# Reshaping a nanobody against a nuclear transport factor 2 family protein

The target, a nuclear transport factor 2 family protein from Hyphomicrobiales: MPMFEDQIWRSEERLWLEGPAAYGELLHELCVMVFPAPVGILQGDAIIESLRGVPRWQGVTMTDKLLREPNSDTAMLAYKAEGRRQGSPPYHAYCSSSYVRRGDRWQMTHHQQTPAG

The starting nanobody (VHH): QVQLQESGGGLVQAGGSLKLSCTASGLTKRIFLMGWFRQIARKKREFVASIRIVGGKPNYLDSVKGRFIISRDDAKNTLYLQMNSLKPEDTAVYYCAALKSWWDVRDWEDTAYWGQGTQVTVSS

Structure prediction before any mutation:
């Protein structure tokens, strides 16, 4: 089985649904995340510390999934997300992420969301 | 319940300055970011400036960068917006907002706490 692709997509899903422990495991220390205003650009400890005690998405559906490998140590993802949370309408965004290989593990280096109209 | 109350709006001549305040009550430890938005006529509210509660990192709309300064006094639970070099196009109702998380920002009208707004009018 091509477990490496399944592992990366599972990692992406965990970063939507899970909290600080998953981020500590799955984020590269130089990871940058980009969101629309008012949030903007997050990096470093701000990504993980801002998740403490905050509820996460209760569900996510990822469609139009694309994974590209510029080289054996790099993966790039693109997909459309539907994030779901009780008490709010579904959130839709086109997303991109990048991962680098560190030994036997893949860690996220970049994530960006573009809300879909 | 979280309540936000703005003050400091008013009438000012172009080139002048105003300082807006937003005092929060009932605020929990779950607020990620506070910010200012403005609304002109019947348009959607426009982001102006924000500041993260932890770390104090500010973010600005490009057209106000260098003219507006956002800050927060944790002891008073008060958010400020110093507005300098004001222009007629800055005329709007200014709203204070508090956001609970960074990952739900597209639905900010439904998920943020909002004040009732304060009018800023800049005359030429």
């Amino acid at each position: 089985m091509p477990m490496f692709e399944d592992q990366i997509w599972r990692s992406e899903e965990r970063l939507w649904l899970e909290g600080p422990a998953a981020y500590g495991e799955l984020l590269h220390e130089l990871c940058v995340m980009v969101f629309p205003a008012p949030v903007g650009i997050l990096q470093g400890d701000a990504i993980i510390e801002s998740l403490r005690g905050v509820p996460r998405w209760q569900g996510v559906t990822m469609t139009d999934k694309l994974l590209r490998e510029p080289n054996s140590d790099t993966a790039m993802l693109a997909y459309k997300a539907e994030g779901r949370r009780q008490g709010s309408p579904p959130y839709h965004a086109y997303c991109s992420s990048s991962y680098v290989r560190r030994g036997d593990r893949w860690q996220m280096t970049h994530h960006q969301q573009t809300p879909a109209g | 319940q979280v309540q936000l109350q703005e003050s400091g709006g008013g009438l000012v001549q172009a080139g002048g300055s105003l300082k807006l305040s937003c005092t929060a009550s009932g605020l929990t430890k779950r607020i990620f970011l506070m910010g200012w938005f403005r609304q002109i006529a019947r348009k959607k509210r426009e982001f102006v400036a924000s500041i993260r509660i932890v770390g104090g990192k500010p973010n600005y709309l490009d057209s106000v960068k260098g003219r507006f300064i956002i800050s927060r006094d944790d002891a008073k639970n008060t958010l400020y917006l110093q507005m300098n070099s004001l222009k007629p196009e800055d005329t709007a109702v200014y709203y204070c907002a508090a956001l609970k998380s960074w990952w739900d920002v597209r639905d900010w009208e439904d998920t943020a706490y909002w004040g009732q707004g304060t009018q800023v009018t800049v005359s030429s």

The site on the target has a nonpolar part, where the loop from Phe35 to Val39 is joined by Tyr23, Met33, Leu42 and the helix bearing Ser50 and Leu51. It also takes in the stretch from Val54 to Trp57, which includes Arg56, and a loop running from Arg85 toward Tyr91.

Each chain is numbered sequentially, without an antibody numbering scheme. All structures and binding effects here are computed, not measured. Each trial alters the working design, the best sequence up to that point.

## 1. F32M

Binder Phe32, in CDR1, rests against target Val39, Leu42 and Ser50. Replacing it with methionine is a predicted loss for binding, and the starting design stays.

The variant cannot be placed reliably on the target, so its contacts are unknown. A flexible chain may cover this patch less well than a flat ring.

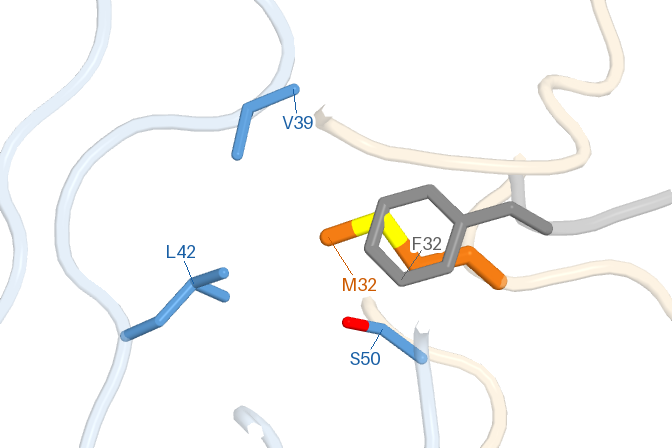
F32M beside target Val39, Leu42 and Ser50, with the old side chain gray, the new one orange and target residues blue. These views use one predicted model apiece and draw its polar contacts as dashes; the discussion ignores those that don't recur across predictions.

## 2. R106Y

Binder Arg106, in CDR3, touches target Tyr91 and Pro115. With tyrosine there, predicted binding holds steady, and the substitution is not kept.

The ring adds contacts with target Phe35, Pro36 and Gln113, so touching more residues does not by itself improve a design.

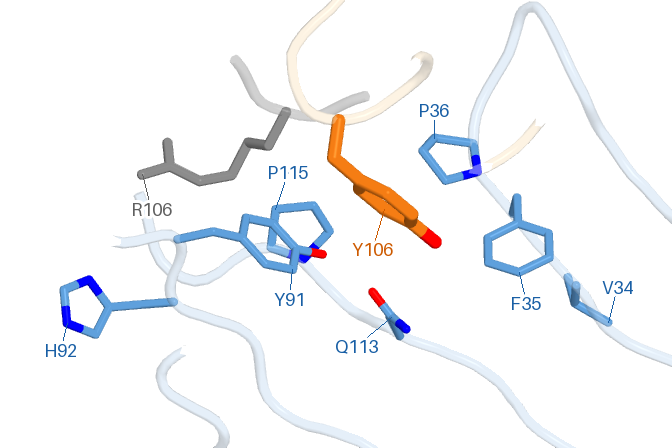
R106Y among target Phe35, Pro36, Tyr91, Gln113 and Pro115.

## 3. V105T

Binder Val105, in CDR3, lies against target Val39. Modelled engagement of the target by the threonine variant persists essentially unchanged, and valine stays.

Threonine keeps the Val39 contact, probably because it shares valine's branched shape, though binder Leu99 loses touch with target Pro38.

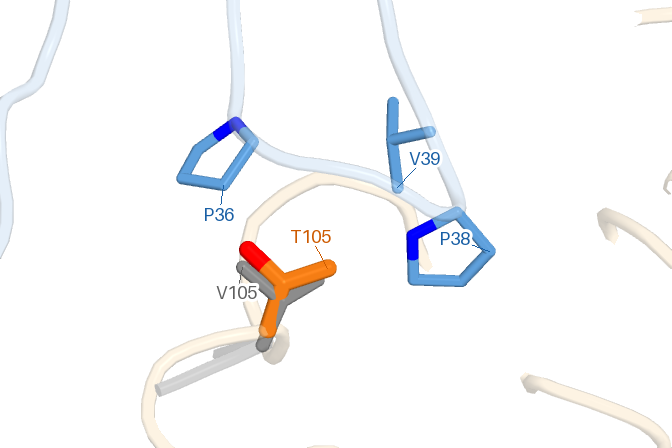
V105T near target Pro36, Pro38 and Val39.

## 4. W103D

Binder Trp103, in CDR3, spreads over target Val54, Pro55, Arg56 and Trp57. Substituting aspartate is a predicted gain for binding and enters the working design.

Asp103 forms salt bridges with target Arg56 and Arg85, touches and hydrogen-bonds to Trp57, and bonds to Arg85 through its own backbone. A negative charge appears to suit this pair of arginines better than broad aromatic cover.

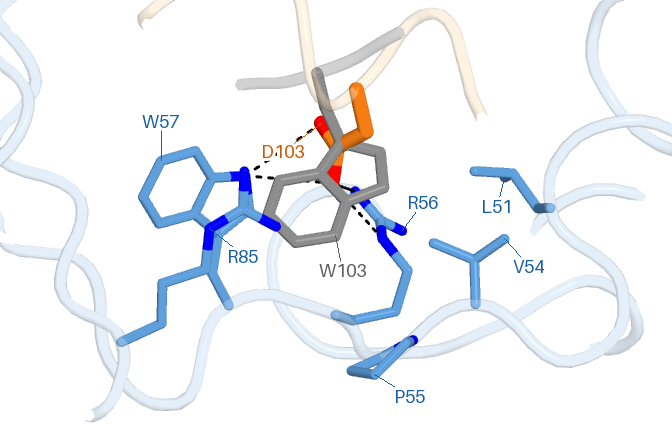
W103D with target Val54, Pro55, Arg56, Trp57 and Arg85.

## 5. S50D

The binder's Ser50, in CDR2, touches target Pro38 and hydrogen-bonds to its backbone. With aspartate there, predicted binding deteriorates sharply, so serine stays.

No dependable model of the complex emerges. A plausible cause is that charged aspartate cannot donate serine's hydrogen bond and is costly to bury beside a proline.

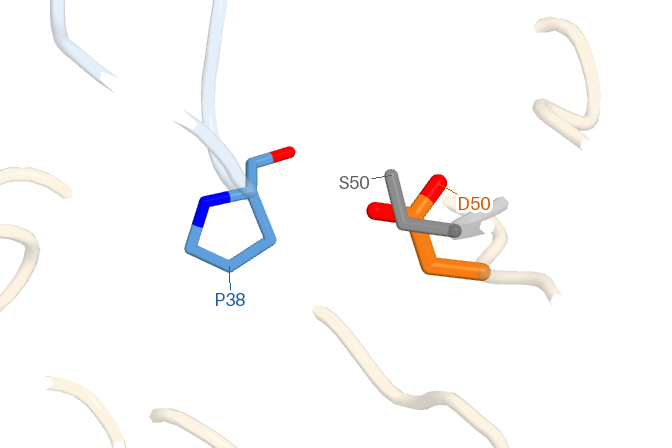
Binder substitution S50D beside target Pro38.

## 6. R106Y

Tyrosine is now tried with Asp103 in place. Here binder Arg106 touches target Trp57 and Tyr91 and sits near the like-charged Arg85. Predicted engagement intensifies, and Tyr106 is carried forward.

The tyrosine meets target Pro36, Tyr91, Gln113 and Pro115 and hydrogen-bonds to the Gln113 backbone, although binder Asp103 loses its bonds to Arg85. Relief of charge repulsion may explain why a substitution that was neutral in trial 2 helps in this setting.

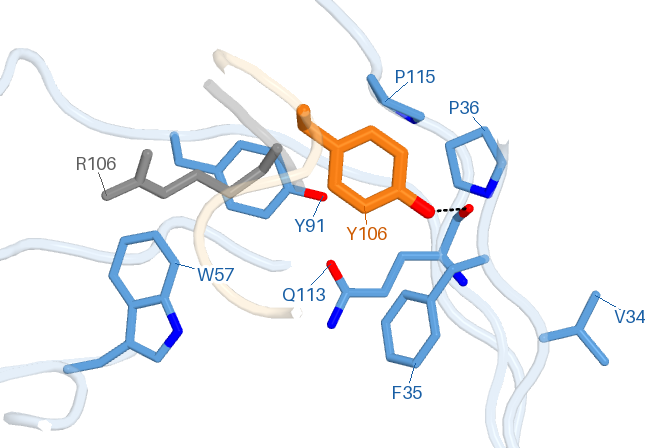
R106Y among target Pro36, Trp57, Tyr91, Gln113 and Pro115.

## 7. N59D and S101R

Binder Asn59, in CDR2, grazes target Pro38, Val39 and Gly40, while binder Ser101, in CDR3, touches target Val54. Changing them to aspartate and arginine is a large predicted loss for binding, and neither is kept.

Asp59 only brushes Pro38. Arg101 keeps the Val54 contact and bonds to the backbone of target Pro55, but approaches Arg56 and Arg85. Repulsion is a likely contributor, though the two substitutions cannot be separated.

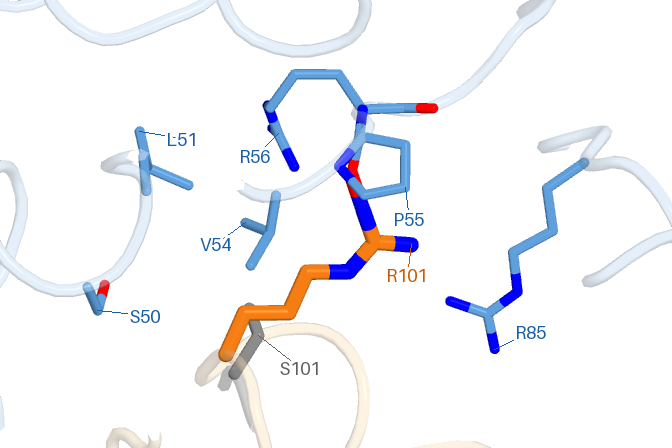
S101R near target Val54, Pro55, Arg56 and Arg85.

## 8. N59L and D107M

Binder Asn59, with its faint loop contacts, becomes leucine. In CDR3, Asp107, which forms a salt bridge with target Arg85, becomes methionine. Predicted binding improves over the working design, and both are adopted.

Leu59 settles against target Ala37 and Pro38, whereas Met107 scarcely reaches target Trp57 and Arg85. The added nonpolar contact may outweigh the lost bridge, but the gain belongs to the pair.

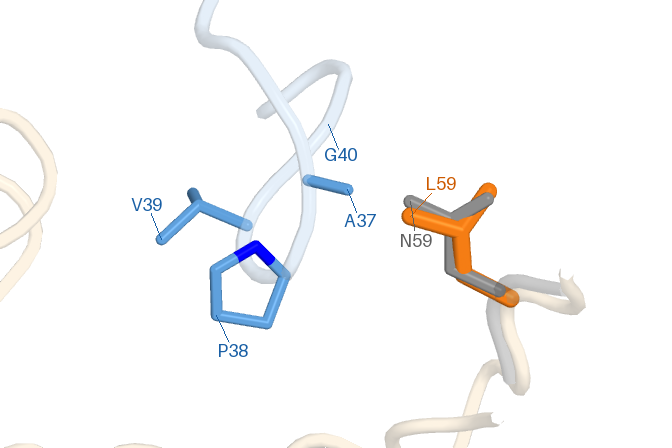
N59L beside target Ala37, Pro38, Val39 and Gly40.

## 9. W108L and D110F

Binder Trp108 and Asp110, both in CDR3 and without lasting target contacts, become leucine and phenylalanine. Modelled engagement intensifies, and both join the working design.

Phe110 lies against target Ser88 and Pro89, Leu108 skims target Pro38, and the backbone of binder Asp103 again bonds to target Arg85. The wider interface may be the reason, although neither substitution is tested alone.

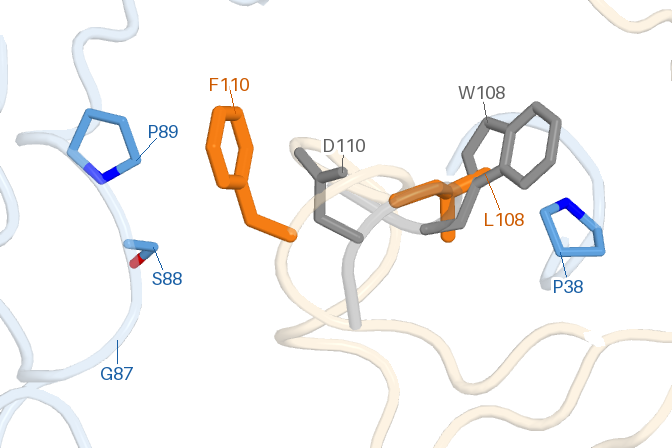
D110F and W108L with target Pro38, Gly87, Ser88 and Pro89.

## 10. L33A and Y106R

Binder Leu33, in CDR1, touches target Pro38 and Val39. Binder Tyr106 covers target Phe35, Pro36, Tyr91, Gln113 and Pro115. Changing them to alanine and arginine is a large predicted loss for binding, and both are discarded.

Ala33 makes no lasting contact. Arg106 finds several, including target Trp16 and Trp57, but lies near the positive Arg56. Among the binder's aspartates, the salt bridge to target Arg85 passes from Asp104 to Asp103. Repulsion and lost packing could both contribute.

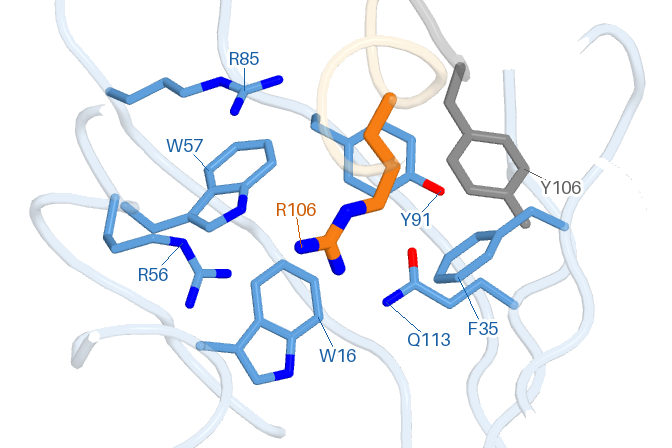
Y106R among target Trp16, Arg56, Trp57, Arg85, Tyr91 and Gln113.

## 11. L59N and D103W

Two binder positions revert to their starting residues: Leu59, which touches target Ala37 and Pro38, and Asp103, which bonds to target Arg56, Trp57 and Arg85. Predicted binding deteriorates sharply versus the working design, which stands.

Asn59 hardly reaches Pro38. Trp103 contacts target Leu51, Val54 and Arg56 and bonds to the Pro55 backbone, but cannot form a salt bridge. This fits the charge preference inferred in trial 4, though position 59 may share the cost.

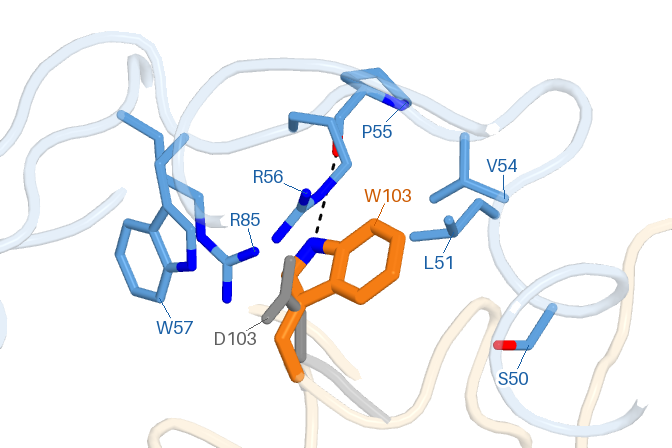
D103W with target Leu51, Val54, Pro55, Arg56, Trp57 and Arg85.

## 12. L108Y

Binder Leu108 makes only glancing contact with target Pro38. Predicted engagement by the tyrosine variant wanes, so leucine stays.

Tyr108 finds no stable partner, and binder Phe110 loses contact with target Ser88. Tryptophan also made no lasting contact here just before its replacement, so large rings may fit poorly, but the contacts do not settle the cause.

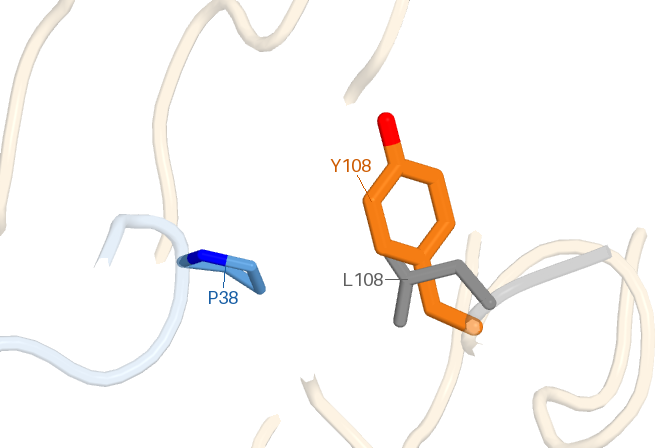
L108Y near target Pro38.

## 13. R30K and Y106G

Binder Arg30, in CDR1, brushes target Gly53, while binder Tyr106 has its broad contacts around target Tyr91 and its bond to the Gln113 backbone. Changing them to lysine and glycine is a predicted gain for binding, and both are kept.

Lys30 remains marginal. Gly106 gives up the ring's contacts, but its backbone bonds to target Arg85, which again pairs with binder Asp103 instead of Asp104. Binder Leu108 now rests on target Pro38, while binder Phe32 and Val105 lose some contact with that loop. Glycine may let CDR3 settle differently, though its effect is not isolated.

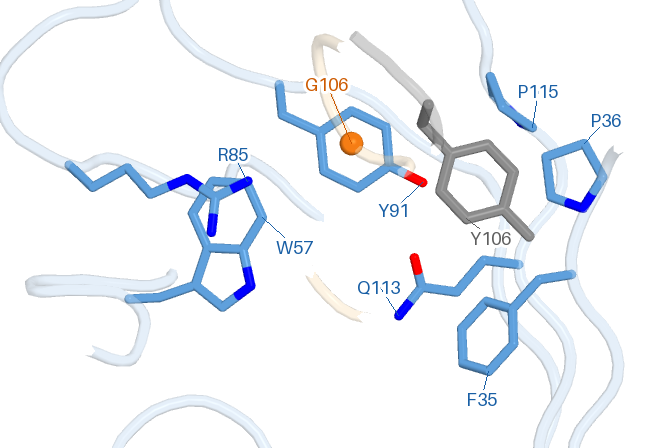
Y106G among target Phe35, Pro36, Arg85, Tyr91, Gln113 and Pro115.

## 14. L99W and D103N

Binder Leu99, in CDR3, touches target Pro38, and binder Asp103 bridges target Arg56 and Arg85. With tryptophan and asparagine in their places, predicted binding deteriorates sharply, and neither is adopted.

Trp99 still touches Pro38. Asn103 hydrogen-bonds to target Pro55, Arg56 and Trp57 but forms no salt bridges, although binder Asp104 regains one with Arg85. Because asparagine resembles aspartate in shape, the missing charge is a likely cause, but the bulk of Trp99 may also matter.

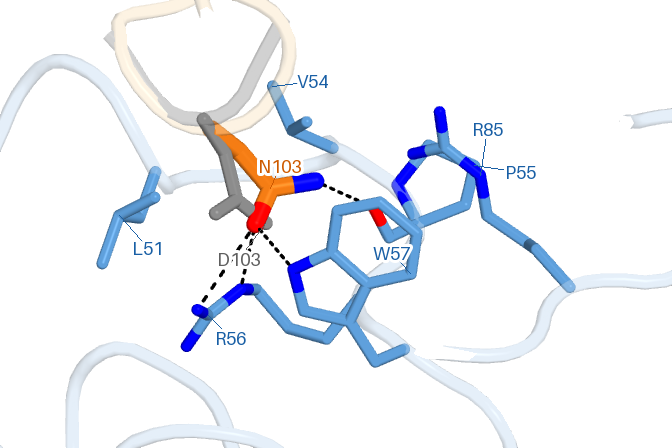
D103N with target Pro55, Arg56, Trp57 and Arg85.

## 15. L33S

Binder Leu33 now contacts target Pro38. Modelled engagement by the serine variant persists about unchanged, and leucine stays.

Ser33 has no lasting contact, but binder Phe32 regains target Val39, and binder Arg52 bonds to the backbones of target Val39 and Ile41. These adjustments may offset the loss.

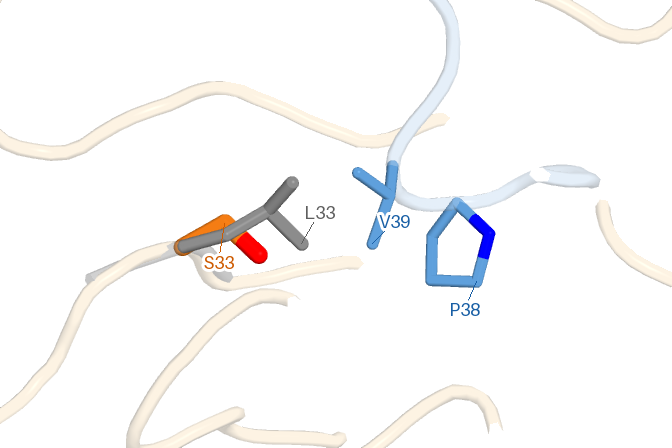
L33S beside target Pro38 and Val39.

## 16. W102L

Binder Trp102, in CDR3, nestles among target Tyr23, Met33, Phe35, Val39, Leu42, Ile47 and Leu51, with hydrogen bonds to target Ser50 and the Ile47 backbone. Substituting leucine is predicted to be binding-neutral, and tryptophan stays.

Leu102 retains Phe35, Leu42 and Leu51 and forms a backbone-to-backbone bond with target Ser50. Binder Lys30 and Arg52 gain bonds to the target backbone, while Asp103 loses its bridge to target Arg85. A smaller nonpolar side chain appears sufficient here.

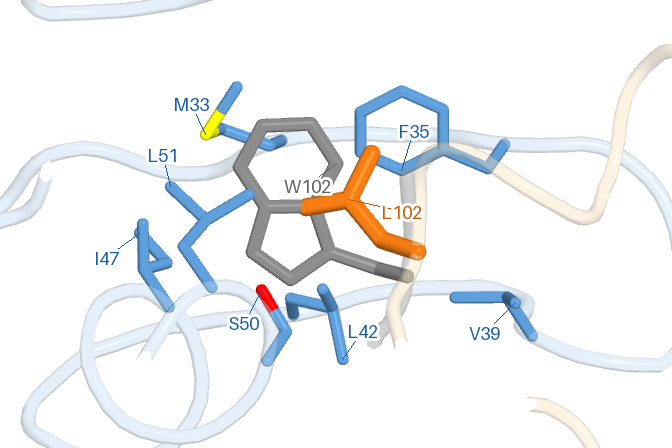
W102L among target Met33, Phe35, Val39, Leu42, Ile47 and Leu51.

## The final design

The best design comes from trial 13: QVQLQESGGGLVQAGGSLKLSCTASGLTKKIFLMGWFRQIARKKREFVASIRIVGGKPLYLDSVKGRFIISRDDAKNTLYLQMNSLKPEDTAVYYCAALKSWDDVGMLEFTAYWGQGTQVTVSS

Relative to the start, it carries R30K, N59L, W103D, R106G, D107M, W108L and D110F. Its predicted binding is far better, and its interface is modelled with confidence.

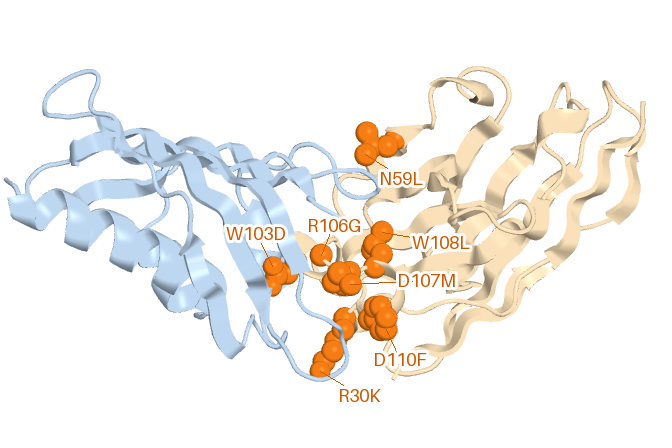
The final complex, with the target pale blue, the binder pale orange and side chains that differ from the start as orange spheres.

## What this target wants from a binder

The predictions most clearly favor aspartate at binder position 103, facing target Arg56, Trp57 and Arg85. They also favor a largely nonpolar cradle for target Pro38, made of binder Leu33, Phe37, Phe47, Leu99 and Leu108, with binder Ser50 supplying a hydrogen bond. Around target Leu42, they favor phenylalanine over methionine at binder position 32 and accept tryptophan or leucine at 102. Serine at 33 and threonine at 105 are tolerated.

Leu59, Gly106, Met107, Leu108 and Phe110 in the binder are favored only on the evidence of paired substitutions, as is the peripheral Lys30. In the final model, Met107 and Phe110 cover target Ser88, Pro89 and Tyr91, while Leu59 is no longer a firm contact.

The predictions disfavor aspartate at binder position 50 and tyrosine at 108. Paired trials also argue against removing the charge at 103, or placing arginine at 101 or 106, close to the target's own arginines.